Scientist: A phenylalanine sits on one of the target's helices, between an arginine and a histidine along the same stretch. That is the site on this YlxR domain-containing protein, and the binder is a nanobody.

The target: MRRETGAQGIWSNMEPVRTCVGCRARATRSSLLRVVAKEVIPEDGVPEGRALVVDESATLPGRGAWLHPSRECFHTAVTRRAFGRALRVEGVLDTTTLENRLNGTVNP

The starting nanobody: QVQLVESGGGSVQAGGSLRLSCAASGQTSSLNTYGWFRQAPGKEREGVAALNLFLEITYYADSVKGRFTVSLDNAKNTVYLQMNSLKPEDTALYYCAAMRGSSDRPFDAEYYRYWGQGTQVTVSA

Co-folded model of the target and the binder:
Amino acid sequence: MRRETGAQGIWSNMEPVRTCVGCRARATRSSLLRVVAKEVIPEDGVPEGRALVVDESATLPGRGAWLHPSRECFHTAVTRRAFGRALRVEGVLDTTTLENRLNGTVNP
Amino acid sequence: QVQLVESGGGSVQAGGSLRLSCAASGQTSSLNTYGWFRQAPGKEREGVAALNLFLEITYYADSVKGRFTVSLDNAKNTVYLQMNSLKPEDTALYYCAAMRGSSDRPFDAEYYRYWGQGTQVTVSA
Repeated sequence: MRRETGAQGIWSNMEPVRTCVGCRARATRSSLLRVVAKEVIPEDGVPEGRALVVDESATLPGRGAWLHPSRECFHTAVTRRAFGRALRVEGVLDTTTLENRLNGTVNP
Repeated sequence: QVQLVESGGGSVQAGGSLRLSCAASGQTSSLNTYGWFRQAPGKEREGVAALNLFLEITYYADSVKGRFTVSLDNAKNTVYLQMNSLKPEDTALYYCAAMRGSSDRPFDAEYYRYWGQGTQVTVSA
């Protein structure tokens, strides 16, 4: 607890805090999107790489990355290759679904 | 279900200019990244310029910075590569490519799912 040591941070059931992979600021979990990598499995069942998926309810298994729902934080995360590093995945990551989610919930 | 068609190639003397066009058609709504690649005979294909529409940023290979400009006409779904101050080493087959979403490696060809057939650019000394 940066501003007031001890009093409220020690005893509260404070909302979990996570680090945004874009701007690297710490923020409450509810203010961030959880993003996971999932295998892309076409109709024929053969895996075809990985995509970033927004885990709206924060219930999907596996390692997650946390991101402010903003174009700025997304841009920084892409430029710094933060998604692959945070999710411990290599290779191409399809960002389409995350981009669509950012367009649908934040005004340009 | 996406088609990319390049045009605008040709022959020009060193110092001249050309503008390449890449018309995109089909299911283009999530094509947020376009790239221009080139391949000279006997050489590996290399990235030249790229444009990310979601992030609104452009990328250029060091060898073309200040001479080439990539741009988009949204109304026509057409990406352009304006090439100025052309040099003989710019001679190559130029490809337009596109991908859905964004990449931190805009010049890595494996990220691009859709490719045009290429248009030849020849720069004479």

Colleague: That residue is Phe74, flanked by Arg71 and His75. A second target helix carries Thr96 and Glu99, and loops supply Arg81, Val92 and Asp94. Numbering is sequential along each chain, with no antibody scheme. All structures and outcomes here come from prediction, not experiment. Each candidate is compared with the template, the best design so far.

Scientist: Is Arg105Asp harmful or helpful?

Colleague: Helpful, the prediction says. In the binder's CDR3, Arg105 lies near the like-charged Arg81 of the target. Aspartate makes no steady contact, so the gain probably comes from removing repulsion. Binder Arg100 also comes to rest on target Thr96. This becomes the template.

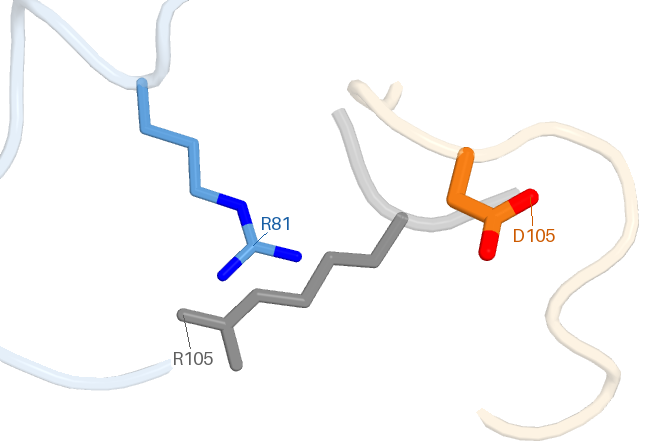
Arg105Asp near Arg81, with the old side chain gray, the new one orange and the target blue. Only one of the repeated predictions is pictured each time, with dashes for its possible hydrogen bonds; the text follows the consensus of the predictions, so the two can differ.

Scientist: Does Phe54Pro/Ile57Glu/Gly101Gln/Ser103Asp strengthen the binder's hold?

Colleague: No, predicted binding gets much weaker, with no reliable pose. In the template's CDR2, Phe54 nestles against the target's Arg71, Phe74, Glu99, Leu102 and Asn103, while Ile57 meets His75. Proline and glutamate probably suit that packing poorly, but four edits share the result.

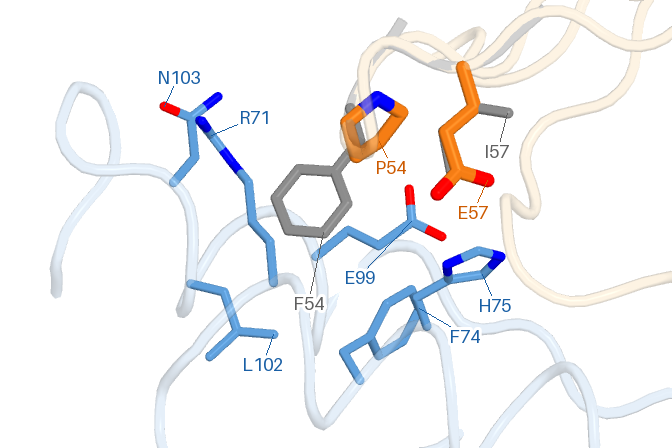
Phe54Pro/Ile57Glu on the template's pose, by target Arg71, Phe74 and His75.

Scientist: If we swap in Glu56Asn/Ser103Leu, does it hold on differently?

Colleague: Yes, it is predicted to lose hold badly, and cannot be placed with confidence. Binder Glu56 and Ser103 only graze the target's Arg71 and Val78, so the contacts don't explain a loss this large.

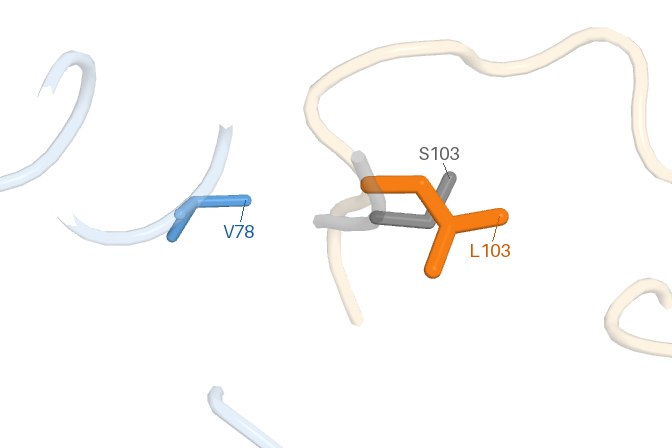
Ser103Leu on the template's pose, by target Val78.

Scientist: Does Ser30Phe/Phe54Met/Asp104Ser/Tyr111Leu strengthen or weaken the complex?

Colleague: Weakens it greatly in the model, leaving no dependable pose. The binder gives up the ring at 54, Asp104's salt bridge to target Arg81 and Tyr111's ring against target Val92. Their costs can't be separated here.

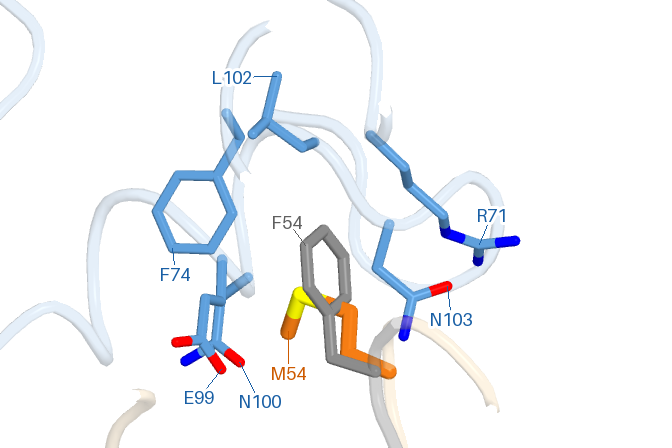
Phe54Met on the template's pose, among target Arg71, Phe74 and Leu102.

Scientist: Is binding worse or better with Phe54Tyr/Gly101Pro?

Colleague: Far worse, as computed, and the pose is uncertain. Tyrosine adds a hydroxyl in closely packed surroundings. Proline stiffens CDR3 where the backbone of Gly101 hydrogen-bonds to target Thr96. Either could be responsible.

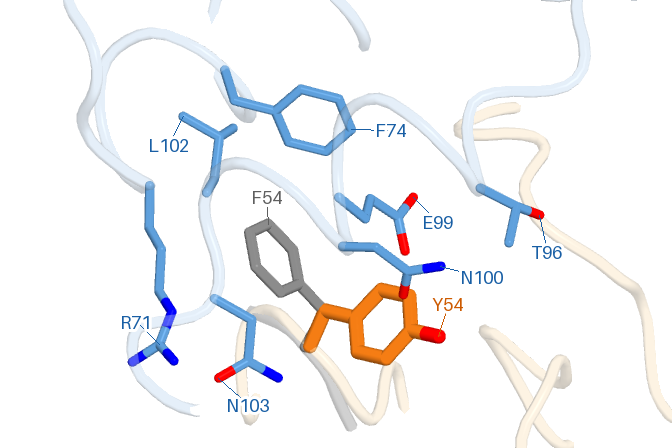
Phe54Tyr on the template's pose, among target Phe74, Glu99 and Leu102.

Scientist: Is Phe54Ile/Leu55Trp/Arg100Gly/Ser102Asp harmful or helpful?

Colleague: Very harmful, going by the prediction, which finds no convincing pose. Both binder residues lying on target Phe74 from CDR2 change shape, and Arg100's salt bridge to target Asp94 goes. Ser102 hydrogen-bonds to the target's Thr95 and Glu99, so aspartate there would probably set acid against acid.

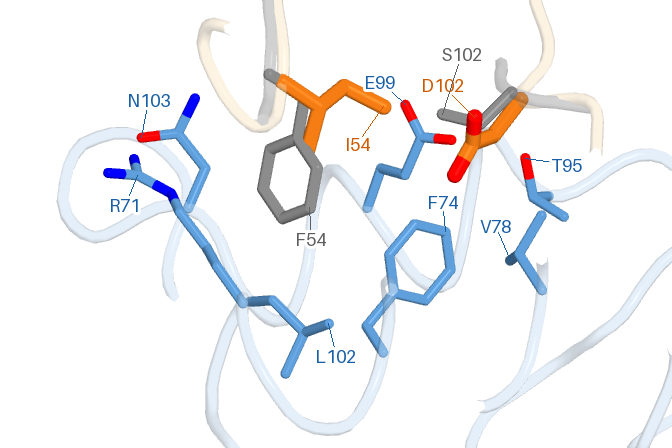
Ser102Asp/Phe54Ile on the template's pose, by target Phe74, Thr95 and Glu99.

Scientist: Does Gly101Leu/Ser103Gly strengthen the hold on the target?

Colleague: No, modelled binding falls sharply, without a trustworthy pose. Leucine may crowd the spot where the binder's backbone approaches target Thr96, and glycine at 103 may loosen the loop.

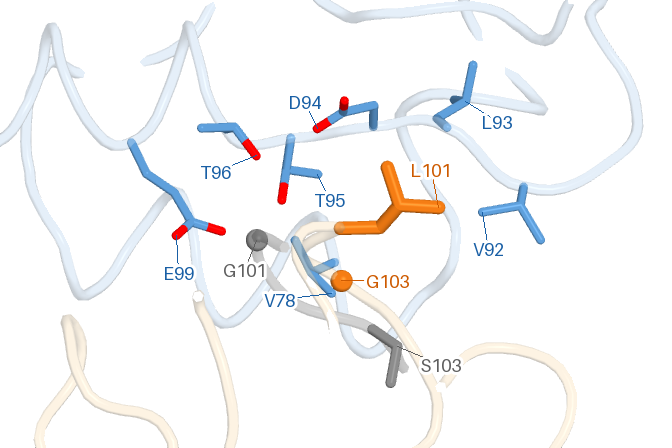
Gly101Leu/Ser103Gly on the template's pose, by target Val78 and Thr96.

Scientist: With Leu55Phe/Phe107Leu swapped in, does it hold on differently?

Colleague: Yes, it is expected to hold better. Binder Leu55 touches the target's Arg71, Phe74 and His75; phenylalanine keeps the last two, plausibly suiting their rings. Position 107 has no steady contact either way, though it could shape CDR3. Binder Arg113 picks up target Gly45 and Val46, while Ser102 stops packing on target Phe74. Both edits enter the template.

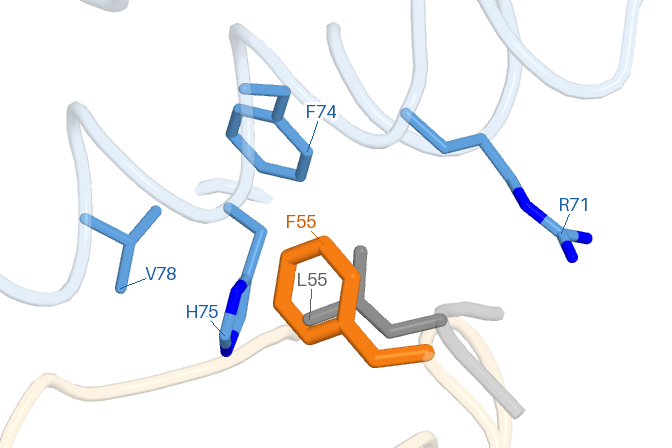
Leu55Phe beside target Phe74 and His75.

Scientist: Does Ser30Phe/Asp104Tyr strengthen or weaken the complex?

Colleague: Neither, by prediction. Binder Tyr104 keeps the packing on the target's Thr79 and Arg81 and trades the salt bridge for a hydrogen bond, suggesting that the charge is dispensable. In CDR1, position 30 still just brushes target Thr96, which binder Arg100 no longer packs against. The template stays.

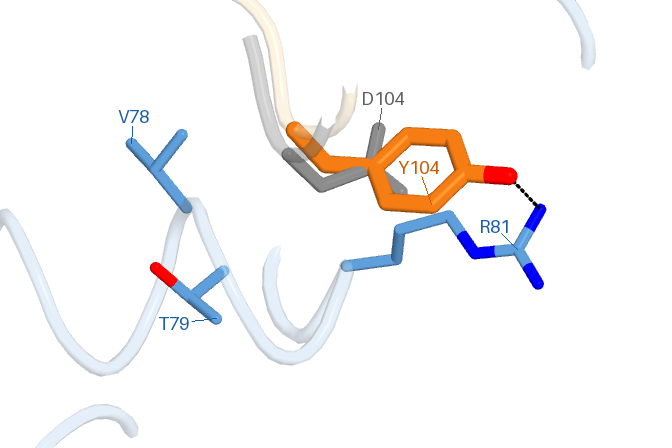
Asp104Tyr beside target Thr79 and Arg81.

Scientist: Is binding worse or better with Ser30Thr/Phe54Lys?

Colleague: Much worse in the model, with no credible pose. Binder position 30 has just accepted phenylalanine, so suspicion falls on Lys54, which replaces a well-packed ring with a positive charge near target Arg71.

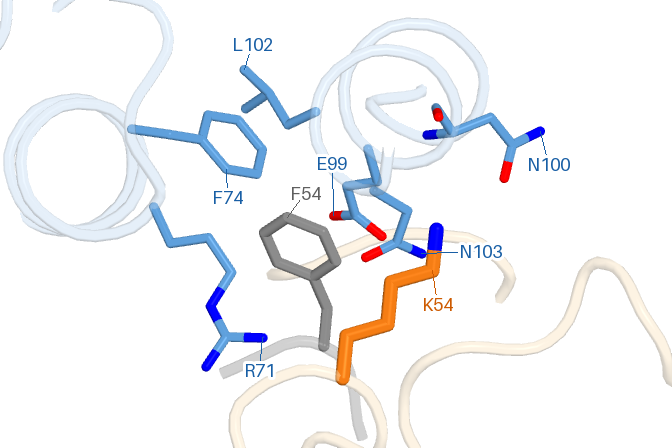
Phe54Lys on the template's pose, among target Arg71, Phe74 and Glu99.

Scientist: Is Ser103Val/Asp104Pro harmful or helpful?

Colleague: Helpful, according to the prediction. Binder Val103 only skims target Val78, as serine does. Pro104 rests on target Arg81, giving up the salt bridge and the Thr79 contact. Binder Tyr111 gains a hydrogen bond to Arg81, and Arg113 leaves target Gly45. Perhaps the pair stiffens CDR3 in a useful shape. Both are carried forward.

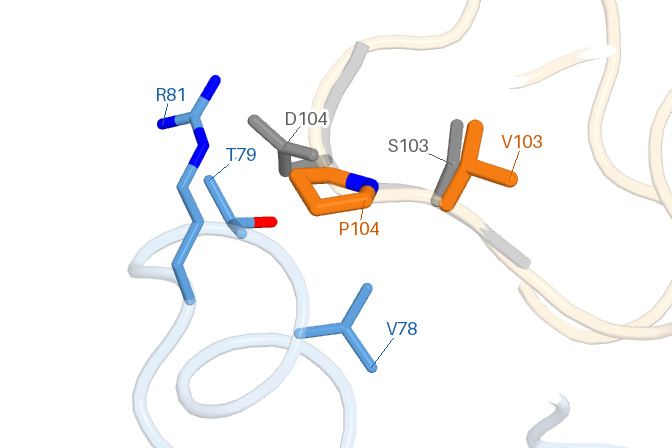
Asp104Pro/Ser103Val beside target Val78 and Arg81.

Scientist: Does Ser30Thr/Arg100Leu/Gly101Asn/Arg113His strengthen the binder's hold?

Colleague: No, predicted binding is far weaker and the placement unreliable. Leucine cannot replace binder Arg100's salt bridge to target Asp94. The template's Ser30, Arg100 and Gly101 also all meet target Thr96, so that patch is probably disturbed from several sides.

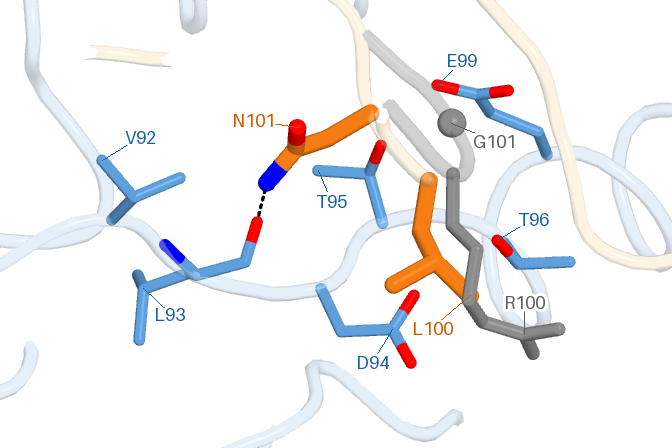
Gly101Asn/Arg100Leu near target Asp94 and Thr96.

Scientist: If we swap in Phe54Glu/Met99Tyr, does it hold on differently?

Colleague: Yes, the model has it losing most of its hold, with no settled pose. Binder Glu54 would put a charge against the target's Phe74 and Leu102, close to acidic Glu99. Binder Met99 hardly reaches target Val92, though a bulkier tyrosine could matter too.

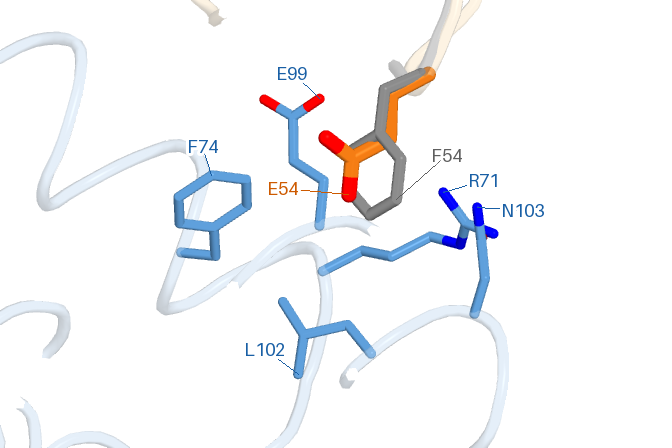
Phe54Glu on the template's pose, among target Phe74, Glu99 and Leu102.

Scientist: Does Asn32Tyr/Gly101Thr/Val103Thr/Tyr111His strengthen or weaken the complex?

Colleague: Weakens it severely, as predicted, and no pose is convincing. The edits put at risk three template hydrogen bonds to the target: Asn32 to Glu99, Gly101 to Thr96 and Tyr111 to Arg81. Again a side chain replaces glycine, possibly where there is no room.

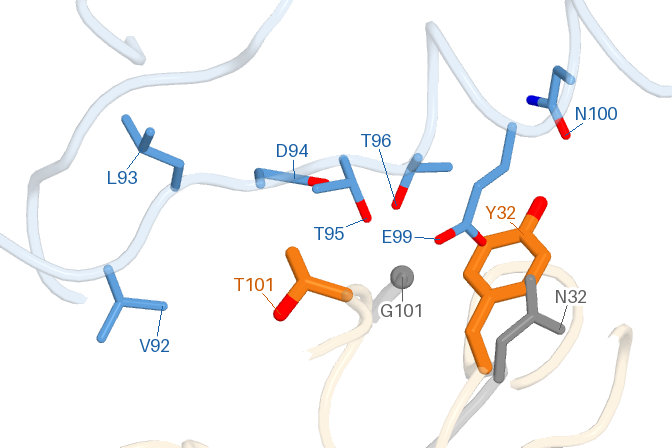
Gly101Thr/Asn32Tyr on the template's pose, by target Thr96 and Glu99.

Scientist: Is binding worse or better with Arg100Lys/Tyr111Thr?

Colleague: Far worse in the prediction, and the pose shifts. Binder Lys100 keeps the charge yet loses the salt bridge to target Asp94 and scarcely reaches Thr96. Thr111 loses the bond to target Arg81 and most of the contact with Val92. Both may be too short for these partners.

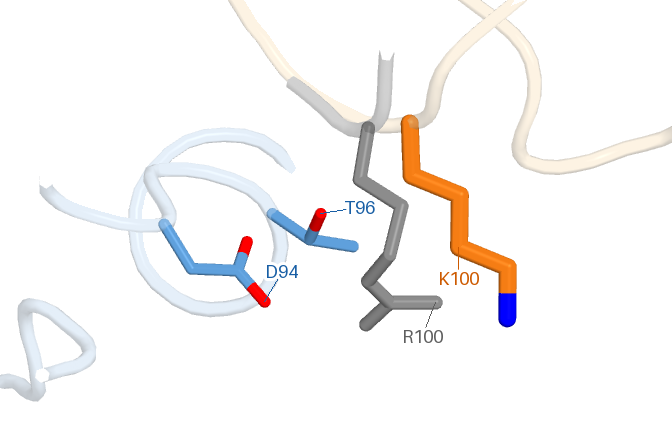
Arg100Lys near target Asp94 and Thr96.

Scientist: Is Ser30Gln/Asn32Arg/Asn52Ser/Tyr111Leu harmful or helpful?

Colleague: Helpful, the model suggests. Binder Asn32 only hydrogen-bonds to target Glu99. Arginine forms a salt bridge there, lies along Thr96 and Glu99, and hydrogen-bonds to the target's Asn100 and Thr96 backbone. That looks the likeliest cause, though it isn't isolated. Binder Gln30 stays on Thr96, Ser52 makes no steady contact, and Leu111 keeps target Val92 without the Arg81 bond.

Elsewhere, binder Phe55 reaches target Val78, Met99 settles on Val92 and Arg100 hydrogen-bonds to Thr96, while Phe54 loses target Asn103. All four edits join the template.

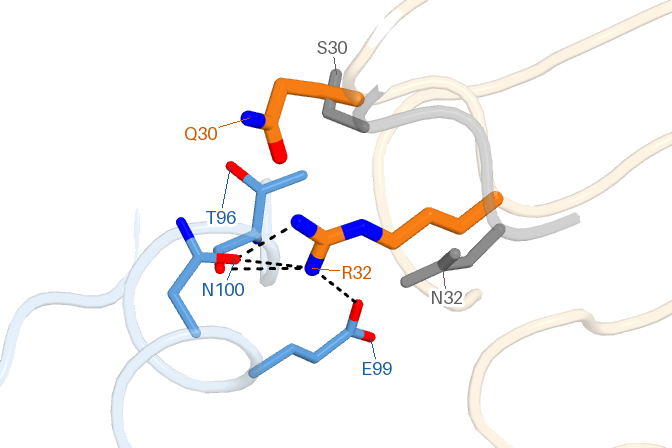
Asn32Arg/Ser30Gln beside target Thr96, Glu99 and Asn100.

Scientist: Does Gln30Asn/Phe54Asp/Phe55Met/Arg113Asn strengthen the hold on the target?

Colleague: No, computed binding drops steeply, and the pose is left in doubt. Both CDR2 rings on target Phe74 disappear, and aspartate is a small, charged substitute for such packing. The template stays.

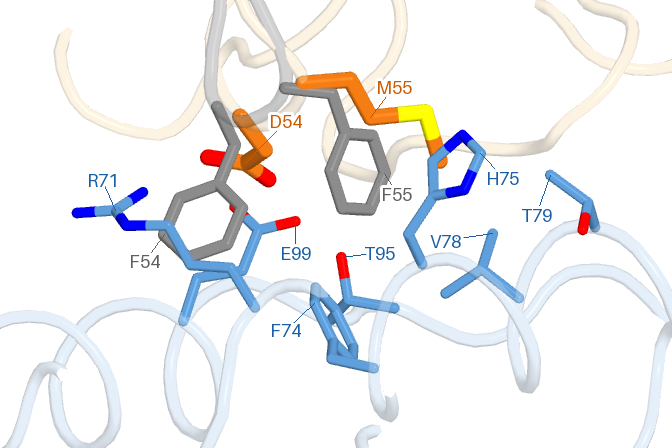
Phe54Asp/Phe55Met on the template's pose, by target Phe74, His75 and Val78.

Scientist: Which design comes out best?

Colleague: The one carrying Ser30Gln/Asn32Arg/Asn52Ser/Leu55Phe/Ser103Val/Asp104Pro/Arg105Asp/Phe107Leu/Tyr111Leu. It is predicted to bind far better than the start, with a confidently modelled interface.

Its sequence: QVQLVESGGGSVQAGGSLRLSCAASGQTSQLRTYGWFRQAPGKEREGVAALSLFFEITYYADSVKGRFTVSLDNAKNTVYLQMNSLKPEDTALYYCAAMRGSVPDPLDAELYRYWGQGTQVTVSA

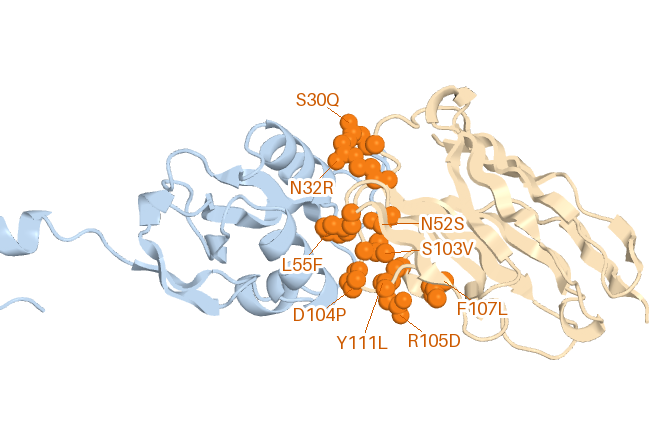
The final complex, with the target pale blue, the binder pale orange and the changed side chains as orange spheres.

Scientist: What does this target want from a binder?

Colleague: The predictions favor phenylalanines at binder positions 54 and 55, covering target Phe74 and its neighbours. They favor arginines at 32 and 100, paired with the target's Glu99 and Asp94, and a small hydrogen-bonding serine at 102. Nonpolar Met99 and Leu111 cover target Val92, and proline at 104 rests on target Arg81 with no need for a salt bridge.

They disfavor a positive charge at binder position 105, near Arg81. Every candidate replacing the binder's Phe54, Arg100 or Gly101 also fares far worse in the model. Those edits always come with others, so keeping the three is a well-supported precaution, with no single effect established.